# Side-chain requirements for a nanobody against UPF0102 protein A2Z12_06245

The target is UPF0102 protein A2Z12_06245, from an unclassified member of the Actinomycetota. Its site mixes nonpolar side chains with polar groups across strands, loops and part of a helix. A binder must cover the nonpolar surface while compensating the polar groups for the water it displaces.

Target sequence: MQASRRHLGAVGESVALGFLSRRGARLVARNLACPCGEIDLLVSVDGLLVAVEVKTRVGGDPADQFTVAKQRAMREAAASLHPRPDRVDLVTVRFDRSGATMRWIRSVL

Starting nanobody (VHH): QVQLQESGGGLVQPGGSLTLSCAASGYTFSDYSMGWFRQAPGKENEGVAAINPNGNISTYADSVKGRFTISRDNAKDTVYLRMNSLKPEDTAIYYCASSRRDFTLRREPDYWGQGTQVTVSS

Modelled complex:
């Protein structure tokens, strides 16, 4: 049961990274455990350093999981990094019968 | 087999500076993230700074940001903590720590050093 949620999250991050890579992003680091939170992906794209939160869900809108509490934690985690990311983005991965639907929402913080 | 040896601790006046070093051996240093933790008397262990394996990304606790700088030299298997503008609140035992791939500040590190005392007092 618990392993299924962790596995879904890991698959979602890999799918998100592939999606971003096809759009010119290059992975800089992943799974950064900062003092006040974790950053899922840190990528370089269009000359910018971008922290990316990945939210994954089956059947529902993954963006609902990007709560106010998570947004605050993400803001603090990004601020703790050196170099500091130029922005924070959200990538949502929705799984359904036909596969995965990805949305890239720029500058969410 | 794996050893982390800290050095550079000591007594310093408020506003002073120190640089801590941690020499690593017994493993492939460049595959590991490195971090510094500290424990003040009567307080819980706190993550201070961490740096990723290739050294290009670091993170800092709010209490030290702007004053402390973590760096590493993978040719010398050594991680450093440069501490400027020291305050009495920085008094603690400082520990070097190492973890495979992730920053270590919110997870139990794979390896710990023995610690070095830093005392900031007038």
């Amino acid at each position: 049961m618990q392993a299924s949620r962790r596995h879904l999250g890991a698959v979602g991050e890999s799918v998100a990274l592939g999606f971003l890579s096809r759009r010119g992003a290059r992975l800089v680091a992943r799974n950064l455990a900062c003092p006040c939170g974790e950053i899922d992906l840190l990528v370089s794209v269009d000359g910018l350093l971008v922290a990316v939160e990945v939210k994954t869900r089956v059947g529902g809108d993954p963006a609902d999981q990007f709560t106010v509490a998570k947004q605050r934690a993400m803001r603090e985690a990004a601020a703790s990094l050196h170099p500091r990311p130029d922005r924070v983005d959200l990538v949502t991965v929705r799984f359904d019968r036909s596969g995965a639907t990805m949305r890239w929402i720029r500058s969410v913080l | 087999q794996v050893q982390l040896q800290e050095s550079g601790g000591g007594l310093v006046q408020p506003g002073g500076s120190l640089t801590l070093s941690c020499a690593a051996s017994g493993y492939t240093f460049s595959d590991y993230s490195m971090g510094w933790f500290r424990q003040a008397p009567g307080k819980e262990n706190e993550g201070v700074a961490a740096i990723n394996p290739n050294g290009n990304i670091s993170t800092y606790a709010d209490s030290v940001k702007g004053r402390f700088t973590i760096s590493r030299d993978n040719a010398k298997d050594t991680v450093y903590l440069r501490m400027n503008s020291l305050k009495p609140e920085d008094t603690a035992i400082y520990y070097c720590a190492s973890s495979r791939r992730d920053f270590t500040l919110r997870r139990e590190p794979d390896y710990w050093g023995q610690g070095t005392q830093v005392t900031v007092s007038s």

All structures and binding outcomes here are computed predictions, and none has been measured. Numbering is sequential along each chain rather than by an antibody scheme, and residues belong to the binder unless labelled as the target's.

Initially, I57 in CDR2 rests against target V28, L42 and P83, while S58, T59 and framework residues Y60 and K65 hydrogen-bond along target A79, S80 and H82. In CDR3, F103, L105 and R106 cover target L32, C34, P35 and G37. Each round modifies the working design, the best one so far.

## Round 1: N54S

Introduced into this binder, N54S is predicted to be a neutral change for binding. Neither asparagine nor serine at this CDR2 position keeps a stable contact with the target, which probably explains the indifference. The starting sequence remains the working design.

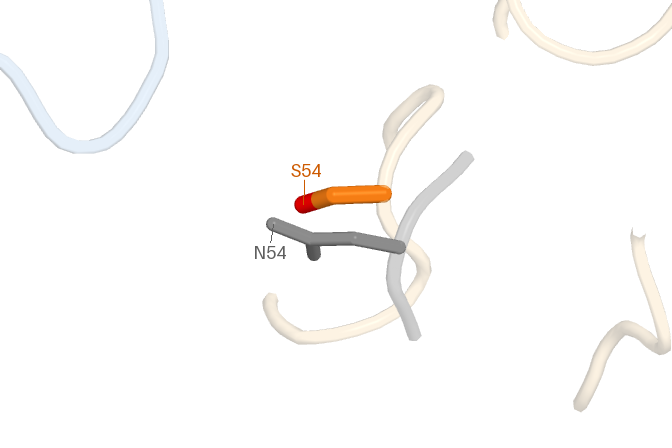
N54S, with no target residue near enough to draw; close-ups show the old side chain in gray, the new one in orange and target residues in blue. Throughout, dashed lines are the polar contacts of just the one model drawn; the text follows the consensus of the predictions, so the two can differ.

## Round 2: N56F, L105I and P109M

For binding to the target, N56F, L105I and P109M together are computed to be beneficial. In CDR3, L105 touches only target P35, whereas I105 also meets target C34 and forms a main-chain hydrogen bond with target A33. Position 56 in CDR2 still only grazes the surface, and position 109 in CDR3 stays unengaged.

I57 and F103 gain target L81, while I57 loses target V28 and R106 loses target P35 and G37. Better seating of CDR3 is a plausible cause, but no single substitution can be credited. All three are carried forward.

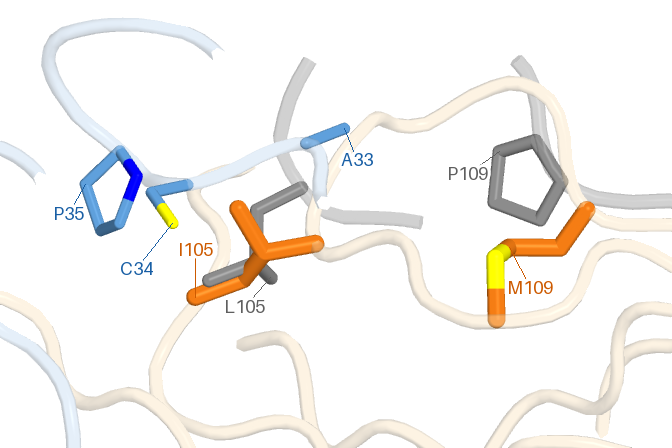
L105I and P109M, with target A33, C34 and P35.

## Round 3: D102T

In short, D102T is predicted to weaken binding. Neither residue at this CDR3 position holds a lasting target contact, so local contacts do not explain the result. The main-chain bond between Y60 and target S80 disappears, suggesting an indirect effect. D102 is kept.

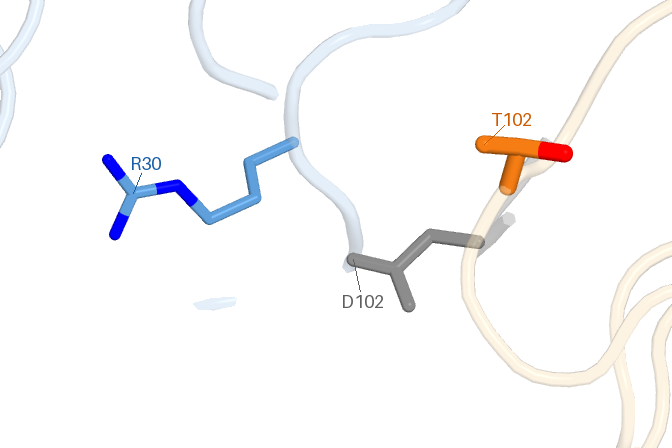
D102T, with target R30.

## Round 4: S58T

Placed in the working design, S58T is a predicted setback for binding. S58 pairs its backbone with that of target H82 and also bonds to that backbone through its hydroxyl. Threonine keeps only the backbone pairing, perhaps because its extra methyl group misaligns the hydroxyl.

The bonds from Y60 to target S80 and K65 to target A79 also vanish. I57 trades target L81 for V28, and R106 gains a bond to the backbone of target G37. Serine stays.

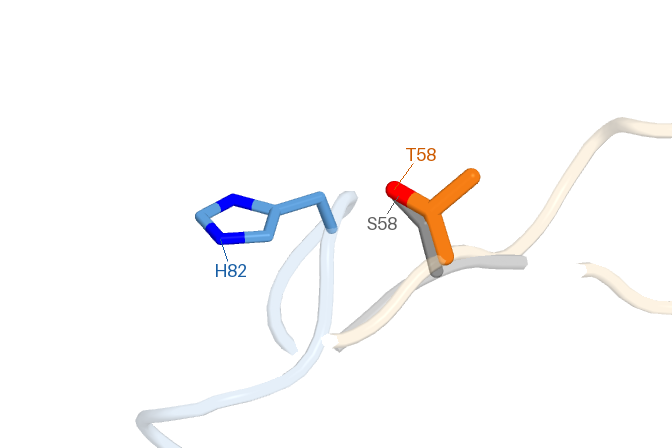
S58T, with target H82.

## Round 5: S58D, T104W and R106F

For modelled binding, S58D, T104W and R106F are strongly detrimental. Beforehand, S58 bonds to target H82, and in CDR3, T104 brushes target A33 while R106 lies against it. The variant cannot be placed reliably on the target, so its contacts are unknown. A carboxylate facing the target backbone or the added aromatic bulk could be responsible. None is retained.

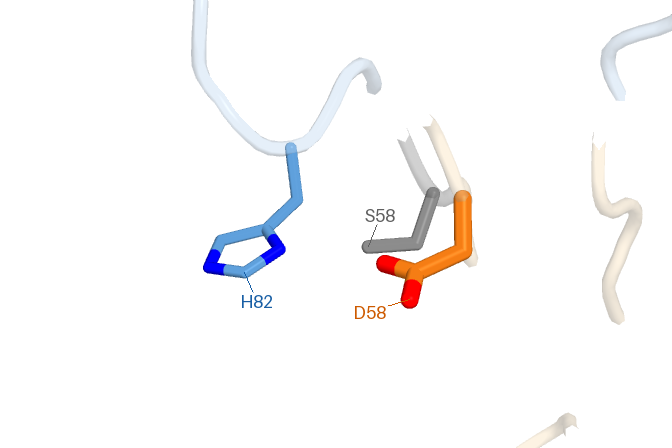
S58D, with target H82.

## Round 6: I57V and S58E

In brief, I57V with S58E is predicted to give weaker binding. I57 spans target L42, L81 and P83, but valine, one carbon smaller, reaches only target L42. E58 keeps the main-chain pairing with target H82 without replacing serine's additional bond. Y60 also loses its bond to target S80, and F103 leaves target L81. Either substitution may contribute, and both are discarded.

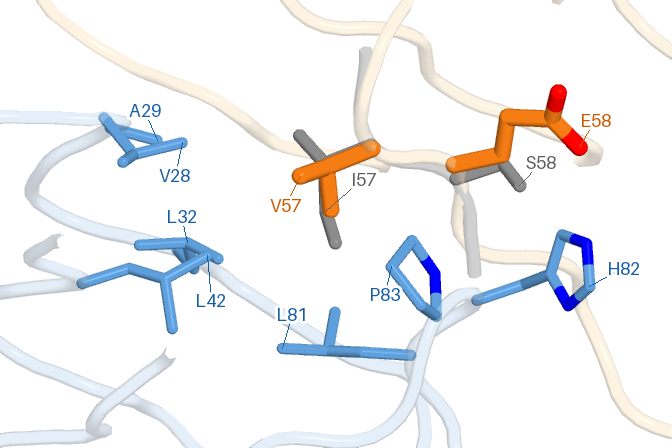
I57V and S58E, with target residues including L42, L81, H82 and P83.

## Round 7: I57L, S58H and F103Y

Introduced together, I57L, S58H and F103Y are a large setback for predicted binding. They alter the nonpolar contacts of I57, the bonding of S58 to target H82, and F103, which lies on target L32 and L81 and pairs with the backbone of target A33. No dependable bound arrangement emerges, and the damage cannot be apportioned. The working design is unchanged.

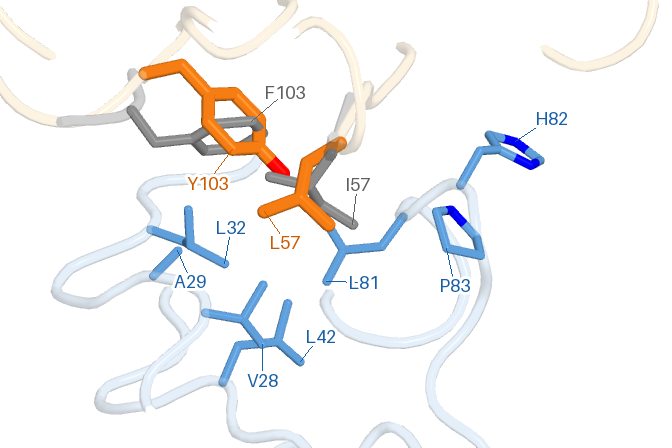
I57L and F103Y, with target residues including L32, L42, L81 and P83.

## Round 8: F56L and S58T

For binding to the target, F56L with S58T is expected to be detrimental. Leucine, like phenylalanine, only skims target H82 and P83. T58 again lacks serine's extra bond to target H82, Y60 loses its bond to target S80, and I57 shifts from target L81 to V28. The resemblance to round 4 suggests that S58T is enough to explain the decline. Neither is kept.

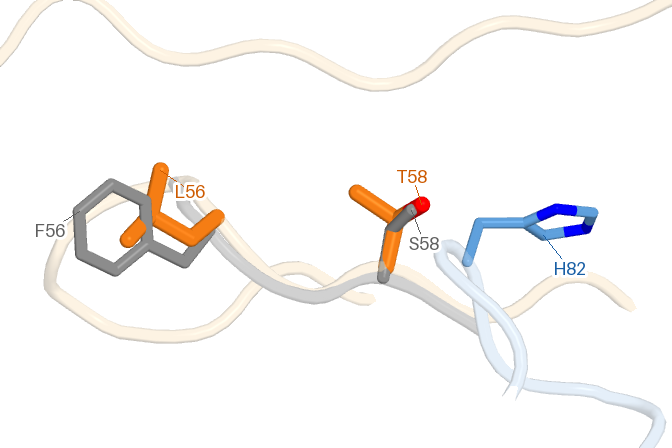
S58T and F56L, with target H82.

## Round 9: I57Y

Put simply, I57Y is expected to make binding much worse. Isoleucine fits among target L42, L81 and P83, whereas the tyrosine variant yields no trustworthy complex. This lone substitution shows that position 57 is sensitive in its own right, presumably because a large ring with a polar tip fits this nonpolar patch poorly. I57 stays.

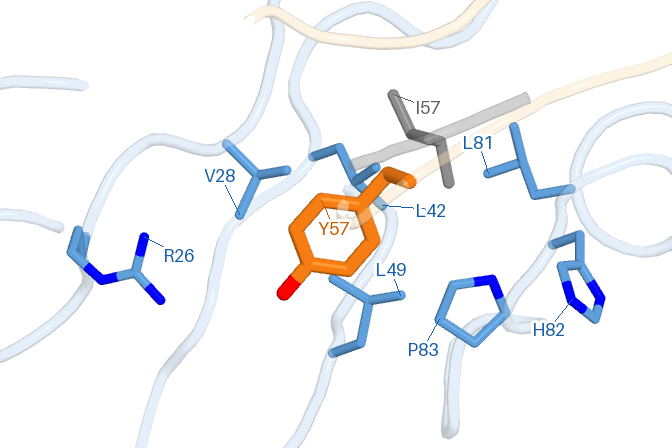
I57Y, with target residues including V28, L42, L49, L81 and P83.

## Round 10: I57T

In this binder, I57T is a computed setback for binding. Threonine holds target L42 but gives up target L81 and P83, and F103 also loses target L81. The pattern matches that of valine. Both share isoleucine's β-branching, so branching appears insufficient without the full nonpolar reach. The substitution is dropped.

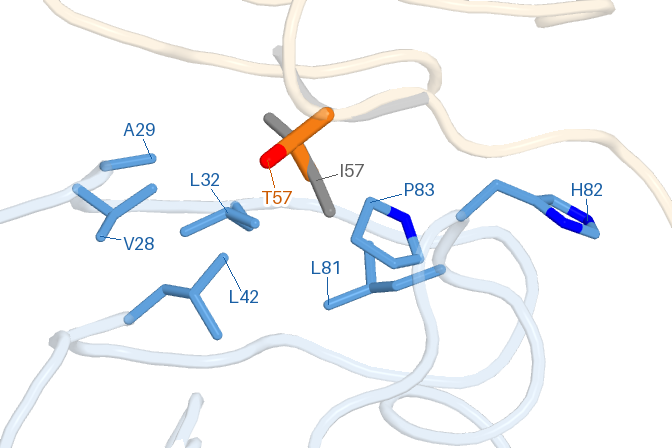
I57T, with target residues including L42, L81 and P83.

## Round 11: I57M, F103Y and I105D

For predicted binding, I57M, F103Y and I105D are severely detrimental. The original side chains cover nonpolar surface, including target L42, L32 and P35 respectively, and the variant's position is too uncertain to assign contacts. Burying aspartate against target C34 and P35 could be costly, although flexible methionine or the tyrosine hydroxyl may also matter. None is adopted.

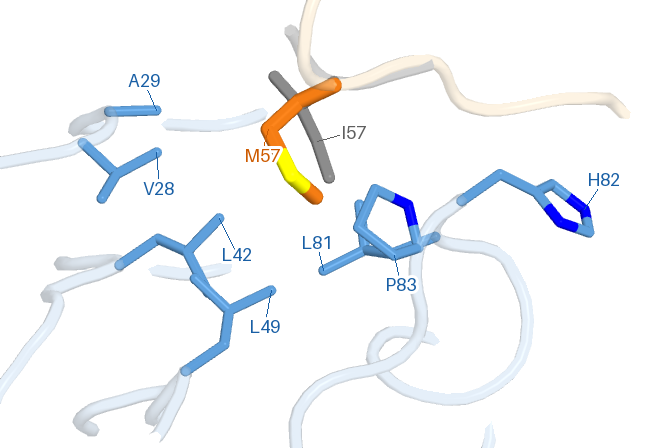
I57M, with target residues including L42, L81 and P83.

## Round 12: D102E

Put briefly, D102E is predicted to improve binding. Aspartate has no persistent target contact here, while glutamate settles against target A29. The additional methylene plausibly supplies the reach to that strand while preserving the negative charge. E102 enters the working design.

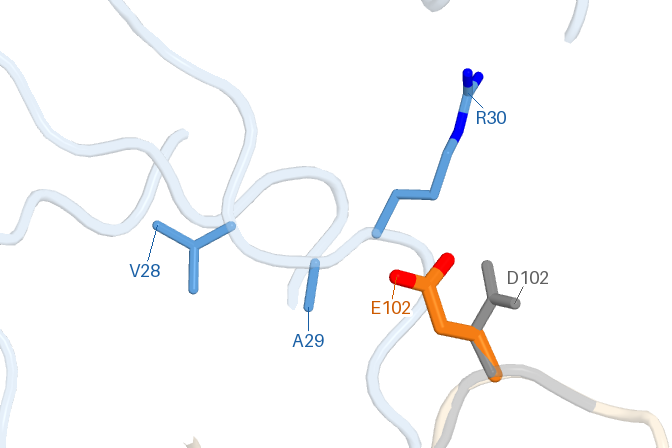
D102E, with target V28, A29 and R30.

## Round 13: E102D and F103L

Introduced as a pair, E102D and F103L are a predicted improvement for binding. L103 keeps phenylalanine's contact with target L32 and its backbone pairing with target A33, but not its contact with target L81. The restored D102 now touches target R30 as well as A29 and bonds to the backbone of target R30. R101 gains a bond to the backbone of target N31.

This variant differs from the round 2 design only by F103L, so leucine is favored when position 102 is aspartate. The smaller side chain may let CDR3 approach more closely. Both substitutions are carried forward.

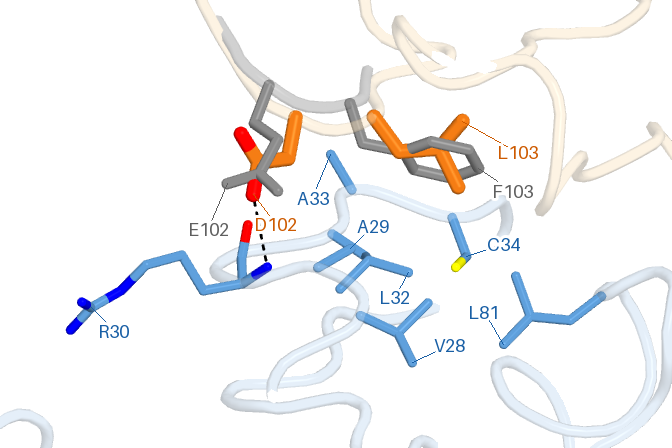
F103L and E102D, with target residues including A29, R30, L32, A33 and L81.

## Round 14: T59E

For binding to the target, T59E is modelled as strongly detrimental. T59 in CDR2 hydrogen-bonds to target S80, including its backbone. Glutamate keeps a bond to that residue and lies against target C34, S80 and L81, but the bond to the backbone is lost, and I57 leaves target L81. The added packing probably cannot offset losing the hydroxyl and placing a charge in largely nonpolar surroundings. T59 is retained.

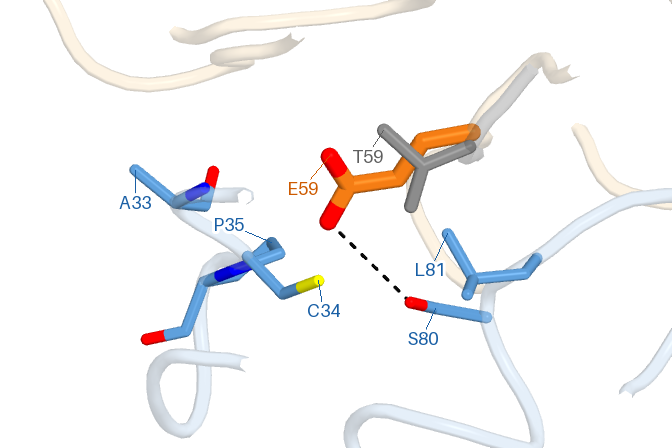
T59E, with target A33, C34, P35, S80 and L81.

## Round 15: L103W, T104D and I105V

In sum, L103W, T104D and I105V are expected to give far weaker binding. L103 and I105 normally pair with the backbone of target A33 and cover target L32, C34 and P35, with T104 making only glancing contact. No credible bound arrangement remains. Greater bulk, new charge and reduced reach are all possible causes, and all three substitutions are set aside.

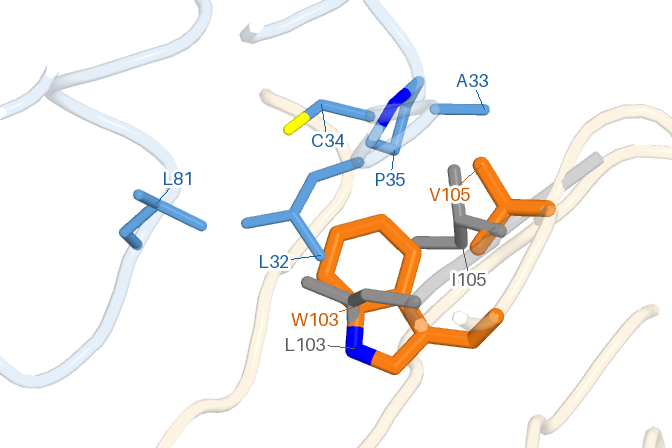
L103W and I105V, with target L32, A33, C34, P35 and L81.

## Round 16: I57L and D102E

Added to the working design, I57L and D102E are an expected setback for binding. L57 keeps target L42 but exchanges target L81 and P83 for L32, and S58 loses its side-chain bond to target H82. E102 touches target A29 and L32 but forfeits aspartate's interactions with target R30.

Leucine's different branching may be at fault, or glutamate's earlier benefit may depend on F103. This round cannot separate the two, and neither is kept.

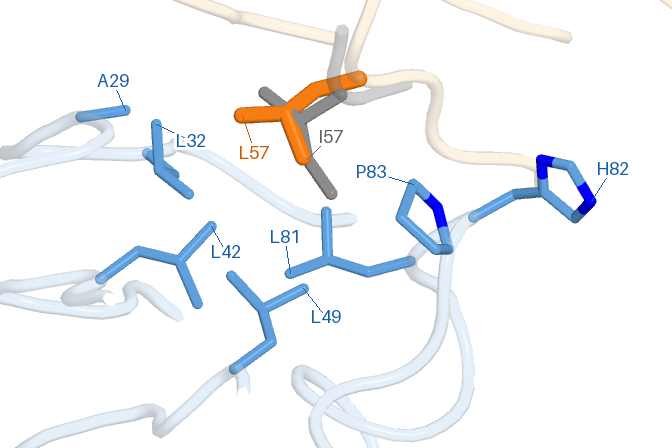
I57L, with target residues including L32, L42, L81 and P83.

## Round 17: F56M, D102Y and T104G

For computed binding, F56M, D102Y and T104G are highly detrimental. F56 by now rests on target V28 and P83, whereas methionine only grazes target H82 and P83. Y102 leaves target A29 and R30 for N31, and position 104 still just brushes target A33.

Y60 and R101 lose their bonds to the target backbone, and I57 trades target L81 for V28. New contacts from R106 to target P35 and R107 to target A33 apparently do not compensate. The working design stands.

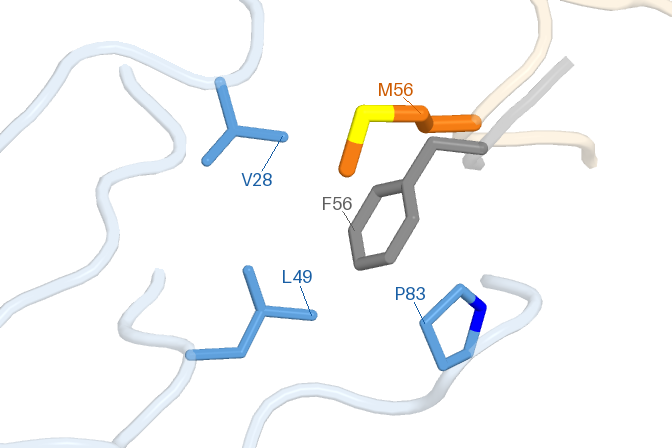
F56M, with target V28, L49 and P83.

## The final design

The best design is that of round 13, which carries N56F, F103L, L105I and P109M relative to the start. It is predicted to bind far better than the starting nanobody, and its interface is modelled with confidence.

Final sequence: QVQLQESGGGLVQPGGSLTLSCAASGYTFSDYSMGWFRQAPGKENEGVAAINPNGFISTYADSVKGRFTISRDNAKDTVYLRMNSLKPEDTAIYYCASSRRDLTIRREMDYWGQGTQVTVSS

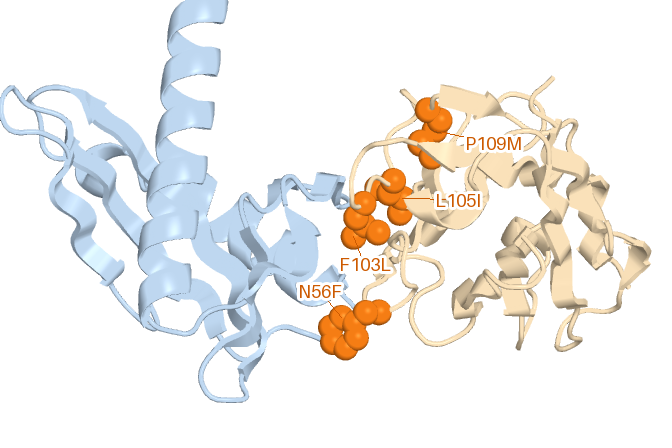
The final complex, with the target in pale blue, the binder in pale orange and side chains that differ from the start as orange spheres.

## What this target wants from a binder

The predictions favor closely fitted nonpolar side chains set among hydrogen bonds to the target backbone. In CDR2, they favor isoleucine at 57 against target L42, L81 and P83, with F56 alongside. Small hydroxyl residues follow: serine at 58 for target H82 and threonine at 59 for target S80. Y60 and K65 extend the bonding along target S80 and A79.

In CDR3, the favored design has aliphatic L103 and I105 covering target L32, C34 and P35 and pairing with the backbone of target A33. An acidic residue suits position 102, with aspartate in the best design. R101 bonds to target N31, while R106 bonds to the backbone of target C34 and forms a salt bridge with target E38.

The predictions disfavor smaller or aromatic residues at 57, threonine at 58 or 102, and glutamate at 59. Other replacements of S58, and bulky or acidic substitutions across 103 to 106, fare poorly too, though only tested in combination. Extra contacts do not appear to help when established bonds to the target backbone are lost.